Q: The target is dual specificity protein phosphatase 19 from Coccoidea.

Target sequence: MSLESKIRDRLDSLKPAVTTIYYSNGEVHQETRDKDGNSAVQKLNSSSPGYIIDEVPDLSVSKILPWLYLGSQDVIFDYELLKSNNITHILSIGIPCPPYSDIKNTFFEALDLEEFRIVDLFEKCIETIDEVHRDSGIIYIHCNAGVSRSPTIVAAYLMHSSKINCTEALNMIKLVRPKINPNYGFLKQLREFEKLIIKK

Starting minibinder: QEVRQRVRLKGEKLDFYIKGFAKNLFRQLDIEDKEEQKRDLKLLKKVYKEWGEAGDPETPESVEEFQEFLKELLKEAR

Here is the predicted structure of the unmutated complex.
Amino acid sequence: MSLESKIRDRLDSLKPAVTTIYYSNGEVHQETRDKDGNSAVQKLNSSSPGYIIDEVPDLSVSKILPWLYLGSQDVIFDYELLKSNNITHILSIGIPCPPYSDIKNTFFEALDLEEFRIVDLFEKCIETIDEVHRDSGIIYIHCNAGVSRSPTIVAAYLMHSSKINCTEALNMIKLVRPKINPNYGFLKQLREFEKLIIKK
Amino acid sequence: QEVRQRVRLKGEKLDFYIKGFAKNLFRQLDIEDKEEQKRDLKLLKKVYKEWGEAGDPETPESVEEFQEFLKELLKEAR
Repeated sequence: MSLESKIRDRLDSLKPAVTTIYYSNGEVHQETRDKDGNSAVQKLNSSSPGYIIDEVPDLSVSKILPWLYLGSQDVIFDYELLKSNNITHILSIGIPCPPYSDIKNTFFEALDLEEFRIVDLFEKCIETIDEVHRDSGIIYIHCNAGVSRSPTIVAAYLMHSSKINCTEALNMIKLVRPKINPNYGFLKQLREFEKLIIKK
Repeated sequence: QEVRQRVRLKGEKLDFYIKGFAKNLFRQLDIEDKEEQKRDLKLLKKVYKEWGEAGDPETPESVEEFQEFLKELLKEAR
């Protein structure tokens, strides 16, 4: 079997999906692929702040705490940058990380949509960050652009660990990474979490 | 029926991702020869672009499967 034929066979095994595609010109398309490989494309009338398309990689590694860094997906493809910052763990929110033999990865599914219940991830993410800190490690937390999903997780962690409210947590993160802009649904869920961590 | 979100990568950022992924494979396979790396990078660029058009790995398991698939392709291209 030729190399070209093997590539085609692998690609043909892909699952049915509904995919939202964000283009650099601001257009958003929805592609639907059925089990038979048939595709249809529909232009959508929406935008998402968590998917900022930039032609140049964003290699900013924002230090939030001595053991906690925040940034974009771009950083996880730069092994030298990860090692130079002594990253021992990567927490991936909605965007999978390529495996590295010397860096541990934890992954949670998450869509950057207002209706996505990101609050359901807070406890597990907080436990992951606390475990890394107890083990004297350094964790890098990312999503696609480091603007919405991963900043929401970091905010929840700060609220829990530093006993501060949602506004204070977001302000702390913005000082280091000004571009953060969690979607409105995530902001509402941070306020839900704030109420849950208040003593009864 | 799965719901997915994707950014259409092009130009410098796409090249950055492919190179980062390739370097990880070269470390894992102990490929040090520069001319071999150039040939392998061209193959990986082709596969990565076609994979993205057909669908991206969405989970750590599917990324690992994709990486193993690429390793087999590099071995067979020898």

A: All structures and binding outcomes here are computed, and none has been checked by experiment.

Q: What does E58K/F69Y/E76L do to the binder?

A: It is predicted to weaken binding. In the binder's third helix, L76 cannot keep the salt bridge that E76 makes with target K6, and the ring at 69 moves from target I7 to L3. Loop position 58 has little contact either way. The lost charge pair may matter, but it is not isolated.

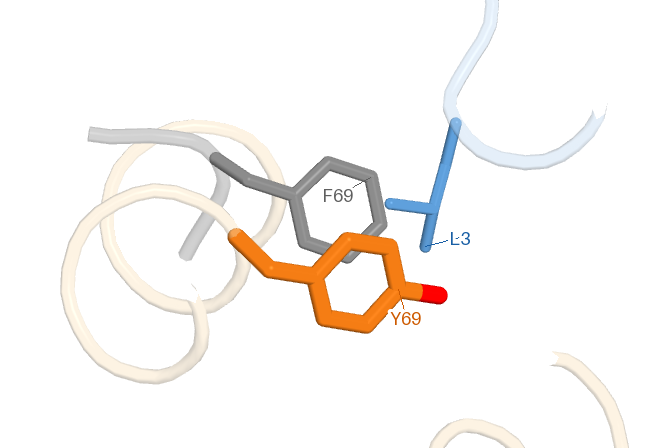
F69Y near target L3, with the old binder laid onto the new pose, the old side chain gray, the new one orange and target residues blue. These views use one predicted model apiece and draw its polar contacts as dashes; the discussion ignores those that don't recur across predictions.

Q: How does E2R/Y17R/Q67Y fare?

A: It ranks higher and becomes the best design so far. On the binder's strand, R2 keeps its backbone hydrogen bond to target V18 and adds a salt bridge to E109. In the first helix, R17 replaces tyrosine's hydrogen bond to target D74 with a salt bridge and hydrogen-bonds to Q73. Binder Y67 covers target P98 as well as P99, and prolines offer good surfaces for aromatic rings. Any of the three could contribute.

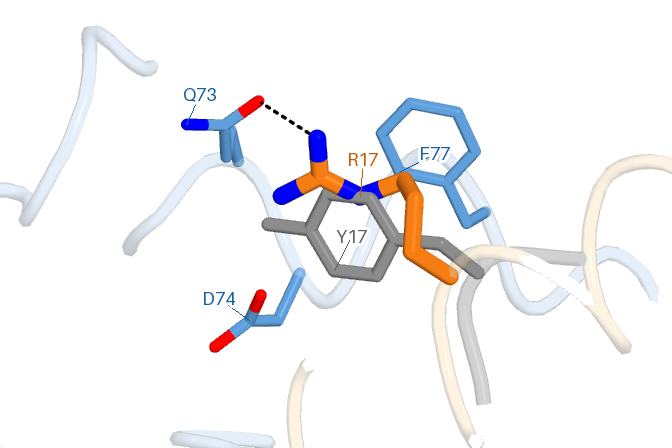
Y17R with target Q73, D74 and F77.

Q: With those carried forward, what about K13E/K46R/E50G?

A: Predicted binding is much weaker. Binder K13, in the first helix, lies against target E55 and V56 and pairs with D74. Glutamate loses these contacts and puts like charges together, a likely cause. In the second helix, R46 keeps the salt bridge to target E4, while G50 gives up contact with target I7.

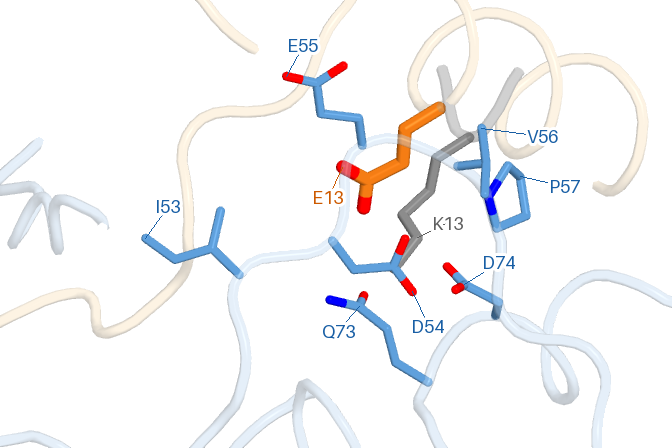
K13E beside target residues I53 to P57, Q73 and D74.

Q: And K10E/R17Y?

A: Predicted binding is about the same, so neither replacement is kept. Binder loop position 10 loses its salt bridge to target E55, while Y17 again hydrogen-bonds to target D74 and rests against Q73 and F77. Tyrosine and arginine both appear to suit this site.

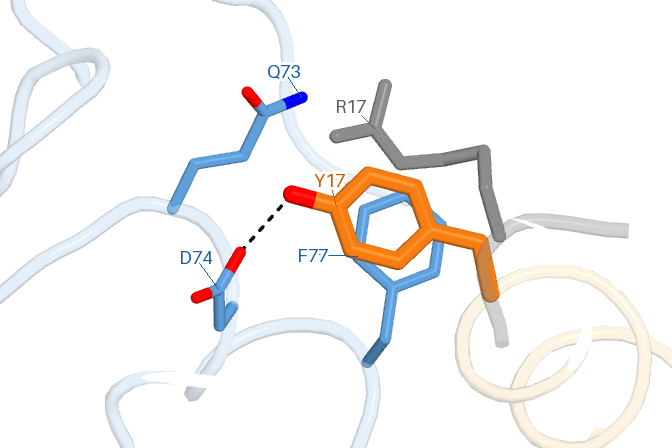
R17Y with target Q73, D74 and F77.

Q: What happens with L43I/E58R/Y67F?

A: This is a poorer predicted binder. Yet binder I43 still touches target L3, position 58 remains peripheral, and F67 covers the same two prolines without tyrosine's hydroxyl. The contacts do not explain the drop well.

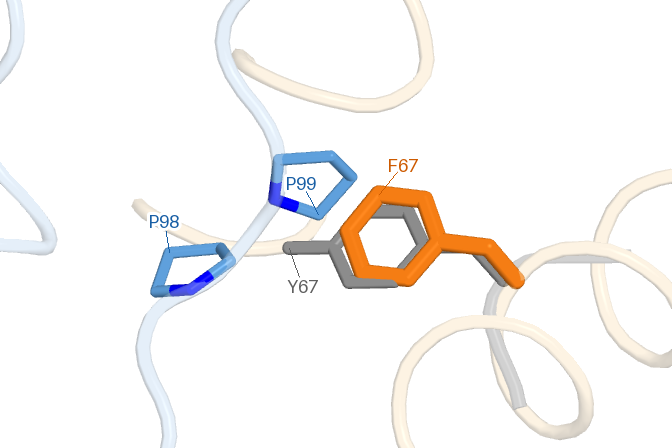
Y67F with target P98 and P99.

Q: How does R6F/A54L/F69L compare?

A: It ranks about level and is not adopted. Binder F6 preserves the backbone hydrogen bonds to target T20 and Y22, which need no particular side chain, and adds contact with I21. In the second helix, L54 reaches target L11 and L14, while the smaller L69 keeps target K6 but loses R10. Gains and losses may cancel.

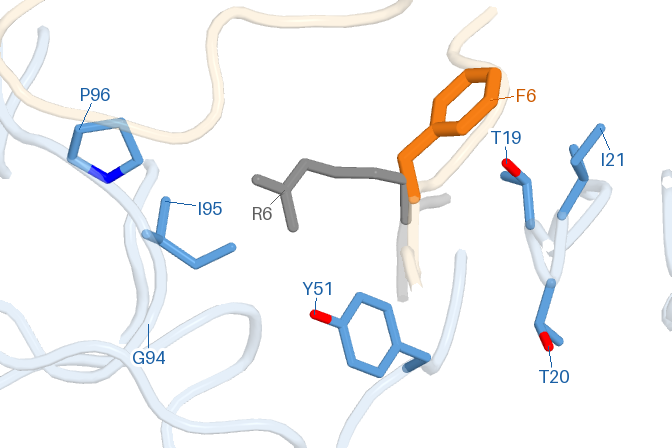
R6F with nearby target residues, including T19, T20 and I21.

Q: What about Q1M/F21M?

A: The pair is predicted to improve binding, making this the best design so far. At the binder's N-terminus, methionine adds target P16 to the contacts with A17 and V18, a patch suited to a nonpolar chain. In the first helix, M21 loses phenylalanine's contact with target F77. The added packing is a plausible explanation, though the two replacements are not separated.

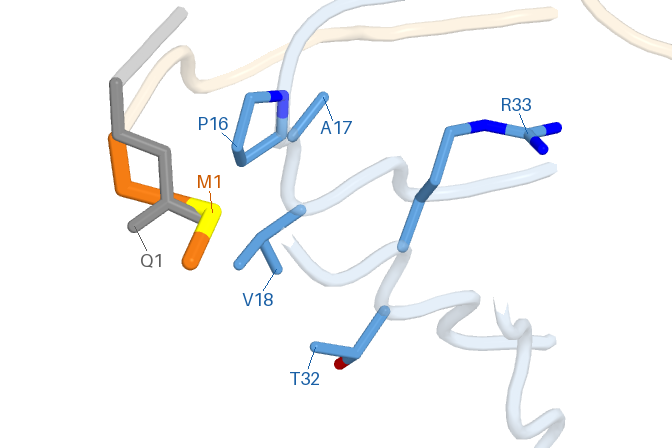
Q1M with target P16, A17, V18, T32 and R33.

Q: Building on that, what does R8E/G55K/D56K do?

A: Predicted binding is essentially unchanged, and the replacements are dropped. Just past the binder's strand, E8 trades contact with target I21 for hydrogen bonds to S24. Binder loop residue K55 reaches target L11 and L14 and pairs with E31, while position 56 stays clear of the target. Extra contacts need not raise the ranking.

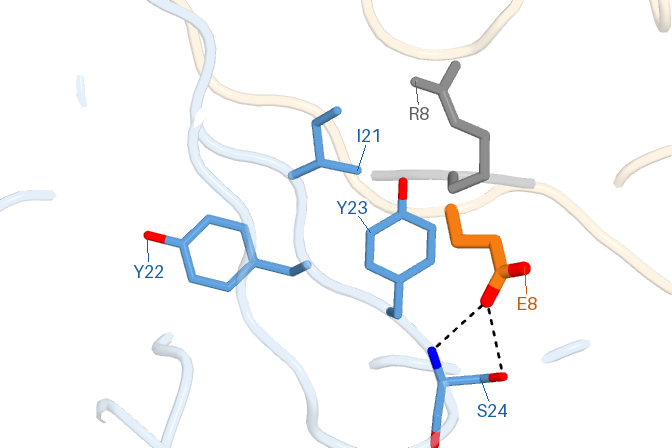
R8E with target I21, Y22, Y23 and S24.

Q: And W51F/P60K/F69I?

A: This design ranks far lower, and no reliable pose emerges. Beforehand, binder W51 touches target R10, P60 sits on target F107, and F69 spans target K6, I7 and R10. Shrinking two aromatics and removing a rigid proline from the third helix could disturb packing or the fold, but there are no new contacts to judge by.

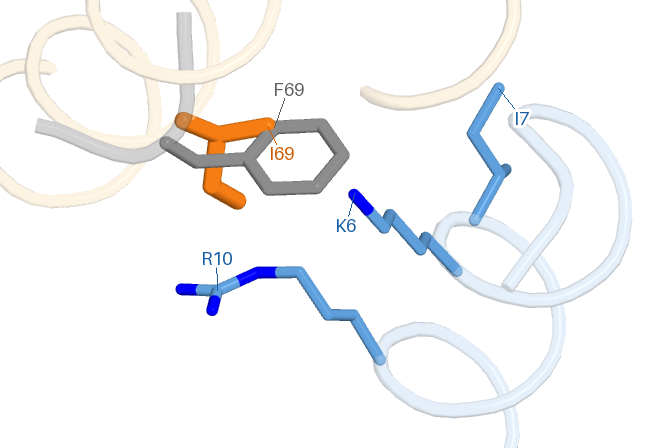
F69I near target K6, I7 and R10, with the variant laid onto the earlier design's pose.

Q: What about R6K/P60K?

A: It is predicted to impair binding severely, again with no dependable pose. Binder position 6 bonds mainly through its backbone and accepts even phenylalanine, so lysine seems a mild change. Suspicion falls on P60K, shared with the previous design, which may spoil the fit against target F107 or the shape of the helix.

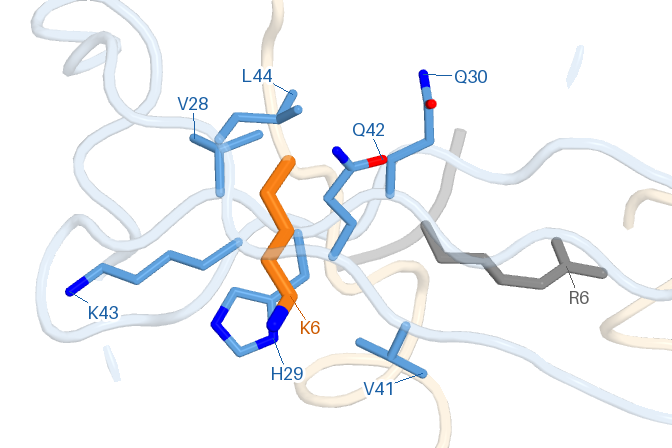
R6K near target V28 to Q30 and V41 to L44, with the variant laid onto the earlier design's pose.

Q: How does R6Y/K10A/Y67F do?

A: Predicted binding is weaker. Binder Y6 keeps the strand pairing, A10 loses the hydrogen bond to target S24 and the salt bridge to E55, and F67 retains only target P99. Binder R17 also loses its salt bridge to target D74. Both designs with Y67F rank lower, which hints that the hydroxyl is useful, though other replacements accompany it.

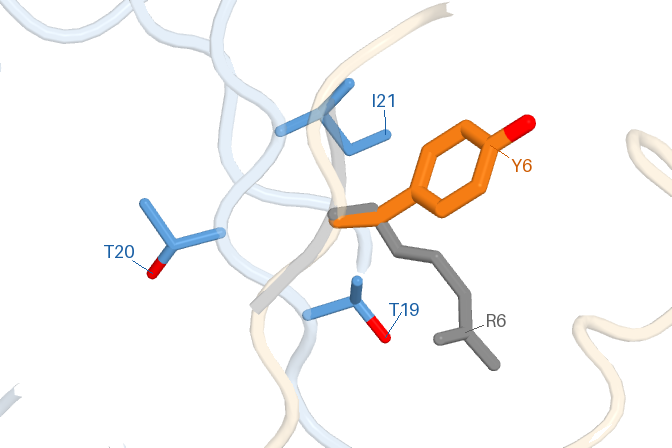
R6Y with target T19, T20 and I21.

Q: What comes of R27K/E65L?

A: The ranking hardly moves, and neither is kept. In the first helix, K27 hydrogen-bonds to target Y79, which arginine rests against. In the third, L65 gives up the salt bridge to target R10, so that pair seems dispensable or compensated.

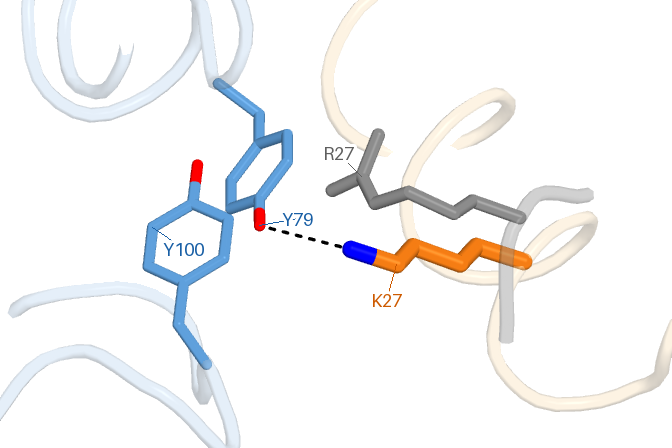
R27K with target Y79 and Y100.

Q: And K10L/K13E/V63A?

A: It is a much poorer predicted binder. Binder E13 again faces the negative charge of target D74, and L10 cannot pair with target E55. Neighboring binder E12 loses its backbone bond to E55 too, while A63 only grazes target P96. The second large drop with K13E suggests that this acidic patch needs a positive partner.

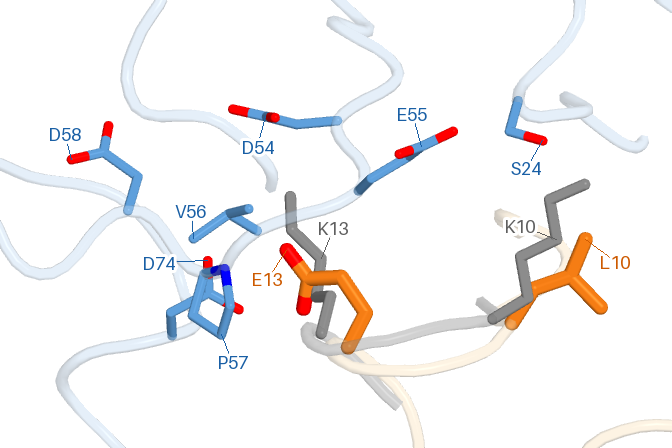
K13E and K10L with target S24, D54 to D58 and D74.

Q: What does R6V/R17E/R27Q do?

A: Predicted binding falls sharply, and the binder takes a different pose. Binder V6 pairs with target V18 and T20 instead of T20 and Y22. Binder E17 leaves target D74 for a salt bridge with R149, and Q27 moves from target Y79 to F77. Repulsion from D74 may drive the shift, though all three changes could contribute.

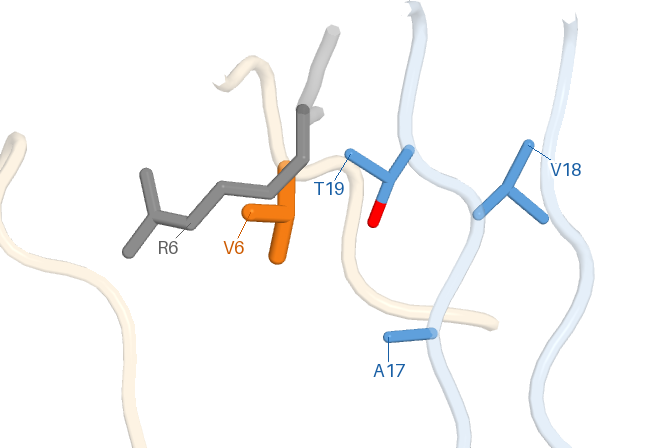
R6V near target A17, V18 and T19, with the old binder laid onto the new pose.

Q: How about R8E/G20A/F69V?

A: There is no real change in predicted binding, so it is set aside. Binder E8 again hydrogen-bonds to target S24, and A20 adds a methyl group against target F77 from the first helix. Binder V69 loses nearly all of phenylalanine's contacts, suggesting that a ring there is optional.

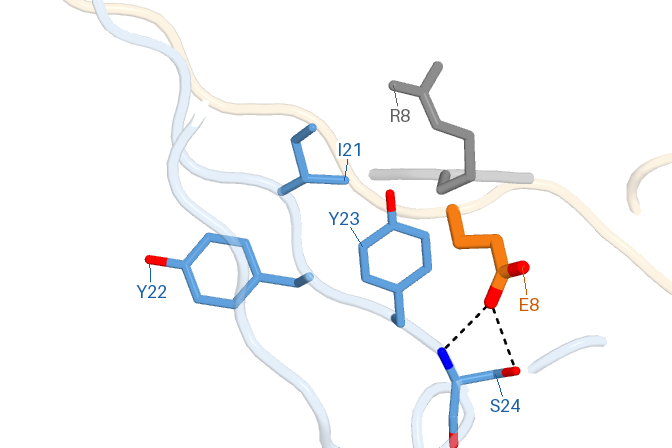
R8E with target I21, Y22, Y23 and S24.

Q: What is the result of V3D/R17T?

A: It is predicted to impair binding. On the binder's strand, aspartate loses valine's hydrophobic contact with target L111. Binder T17 keeps target F77 but appears too short to bond with Q73 or D74, as arginine and tyrosine can. Either loss could be responsible.

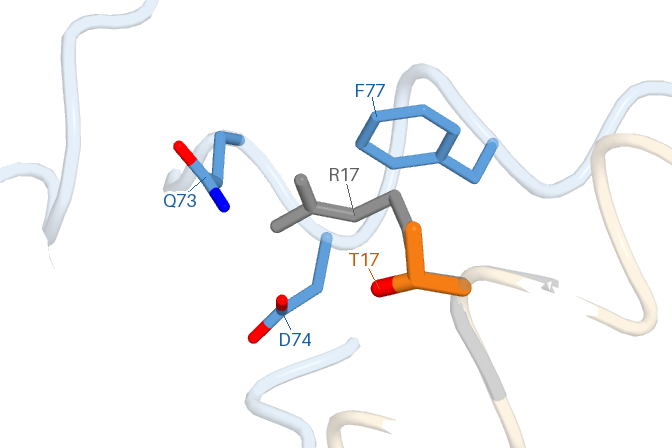
R17T with target Q73, D74 and F77.

Q: And V3E/Q5T/V63L?

A: This design ranks lower. An acid at binder position 3 again loses the packing on target L111. The shorter T5 touches target Y22 but gives up L111 and the hydrogen bond to the D112 backbone. Binder L63 spreads over target P96, C97 and P98, apparently without making up for those losses.

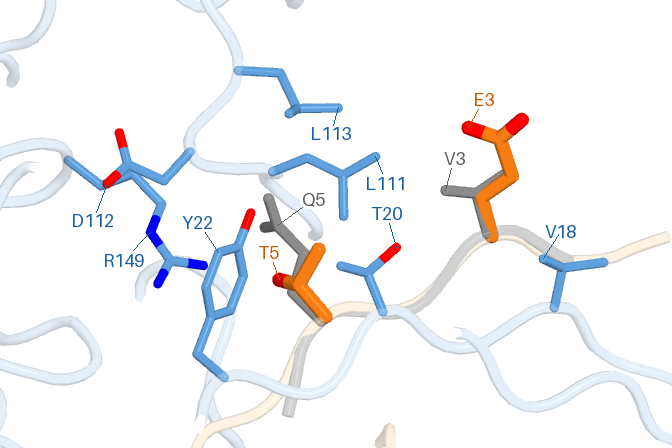
Q5T and V3E with target residues including V18, Y22, L111 and D112.

Q: Which design is best overall?

A: The one carrying Q1M/E2R/Y17R/F21M/Q67Y, which ranks above the start and has a confidently predicted interface.

Its sequence: MRVRQRVRLKGEKLDFRIKGMAKNLFRQLDIEDKEEQKRDLKLLKKVYKEWGEAGDPETPESVEEFYEFLKELLKEAR

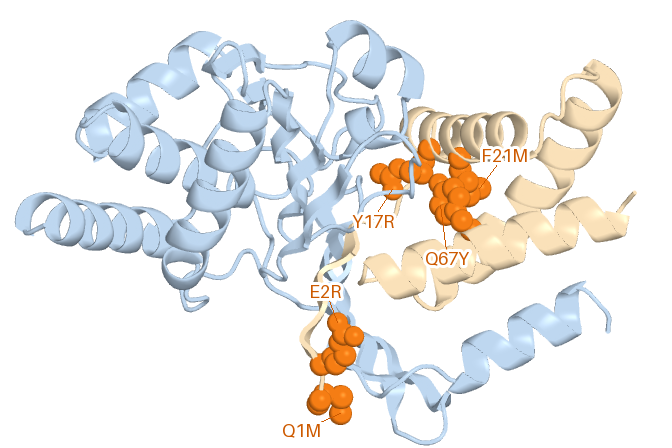
The whole final complex, with the target pale blue, the binder pale orange and side chains that differ from the start as orange spheres.

Q: What does this target want from a binder?

A: The predictions favor a strand, binder positions 2 to 8, paired by its backbone with target V18, T20 and Y22. Nonpolar side chains at 1 and 3 suit target P16 to V18 and L111, and glutamine at 5 reaches the target D112 backbone. Facing target D74, they favor lysine at binder 13 and a long hydrogen-bond donor, arginine or tyrosine, at 17. They also favor proline at binder 60 against target F107 and tyrosine at 67 over target P98 and P99. Binder positions 8 and 69 seem more forgiving.

The changes to avoid are acids at binder 3, 13 or 17, lysine at 60, and perhaps phenylalanine at 67. Every replacement comes in a group, so each of these preferences is an inference.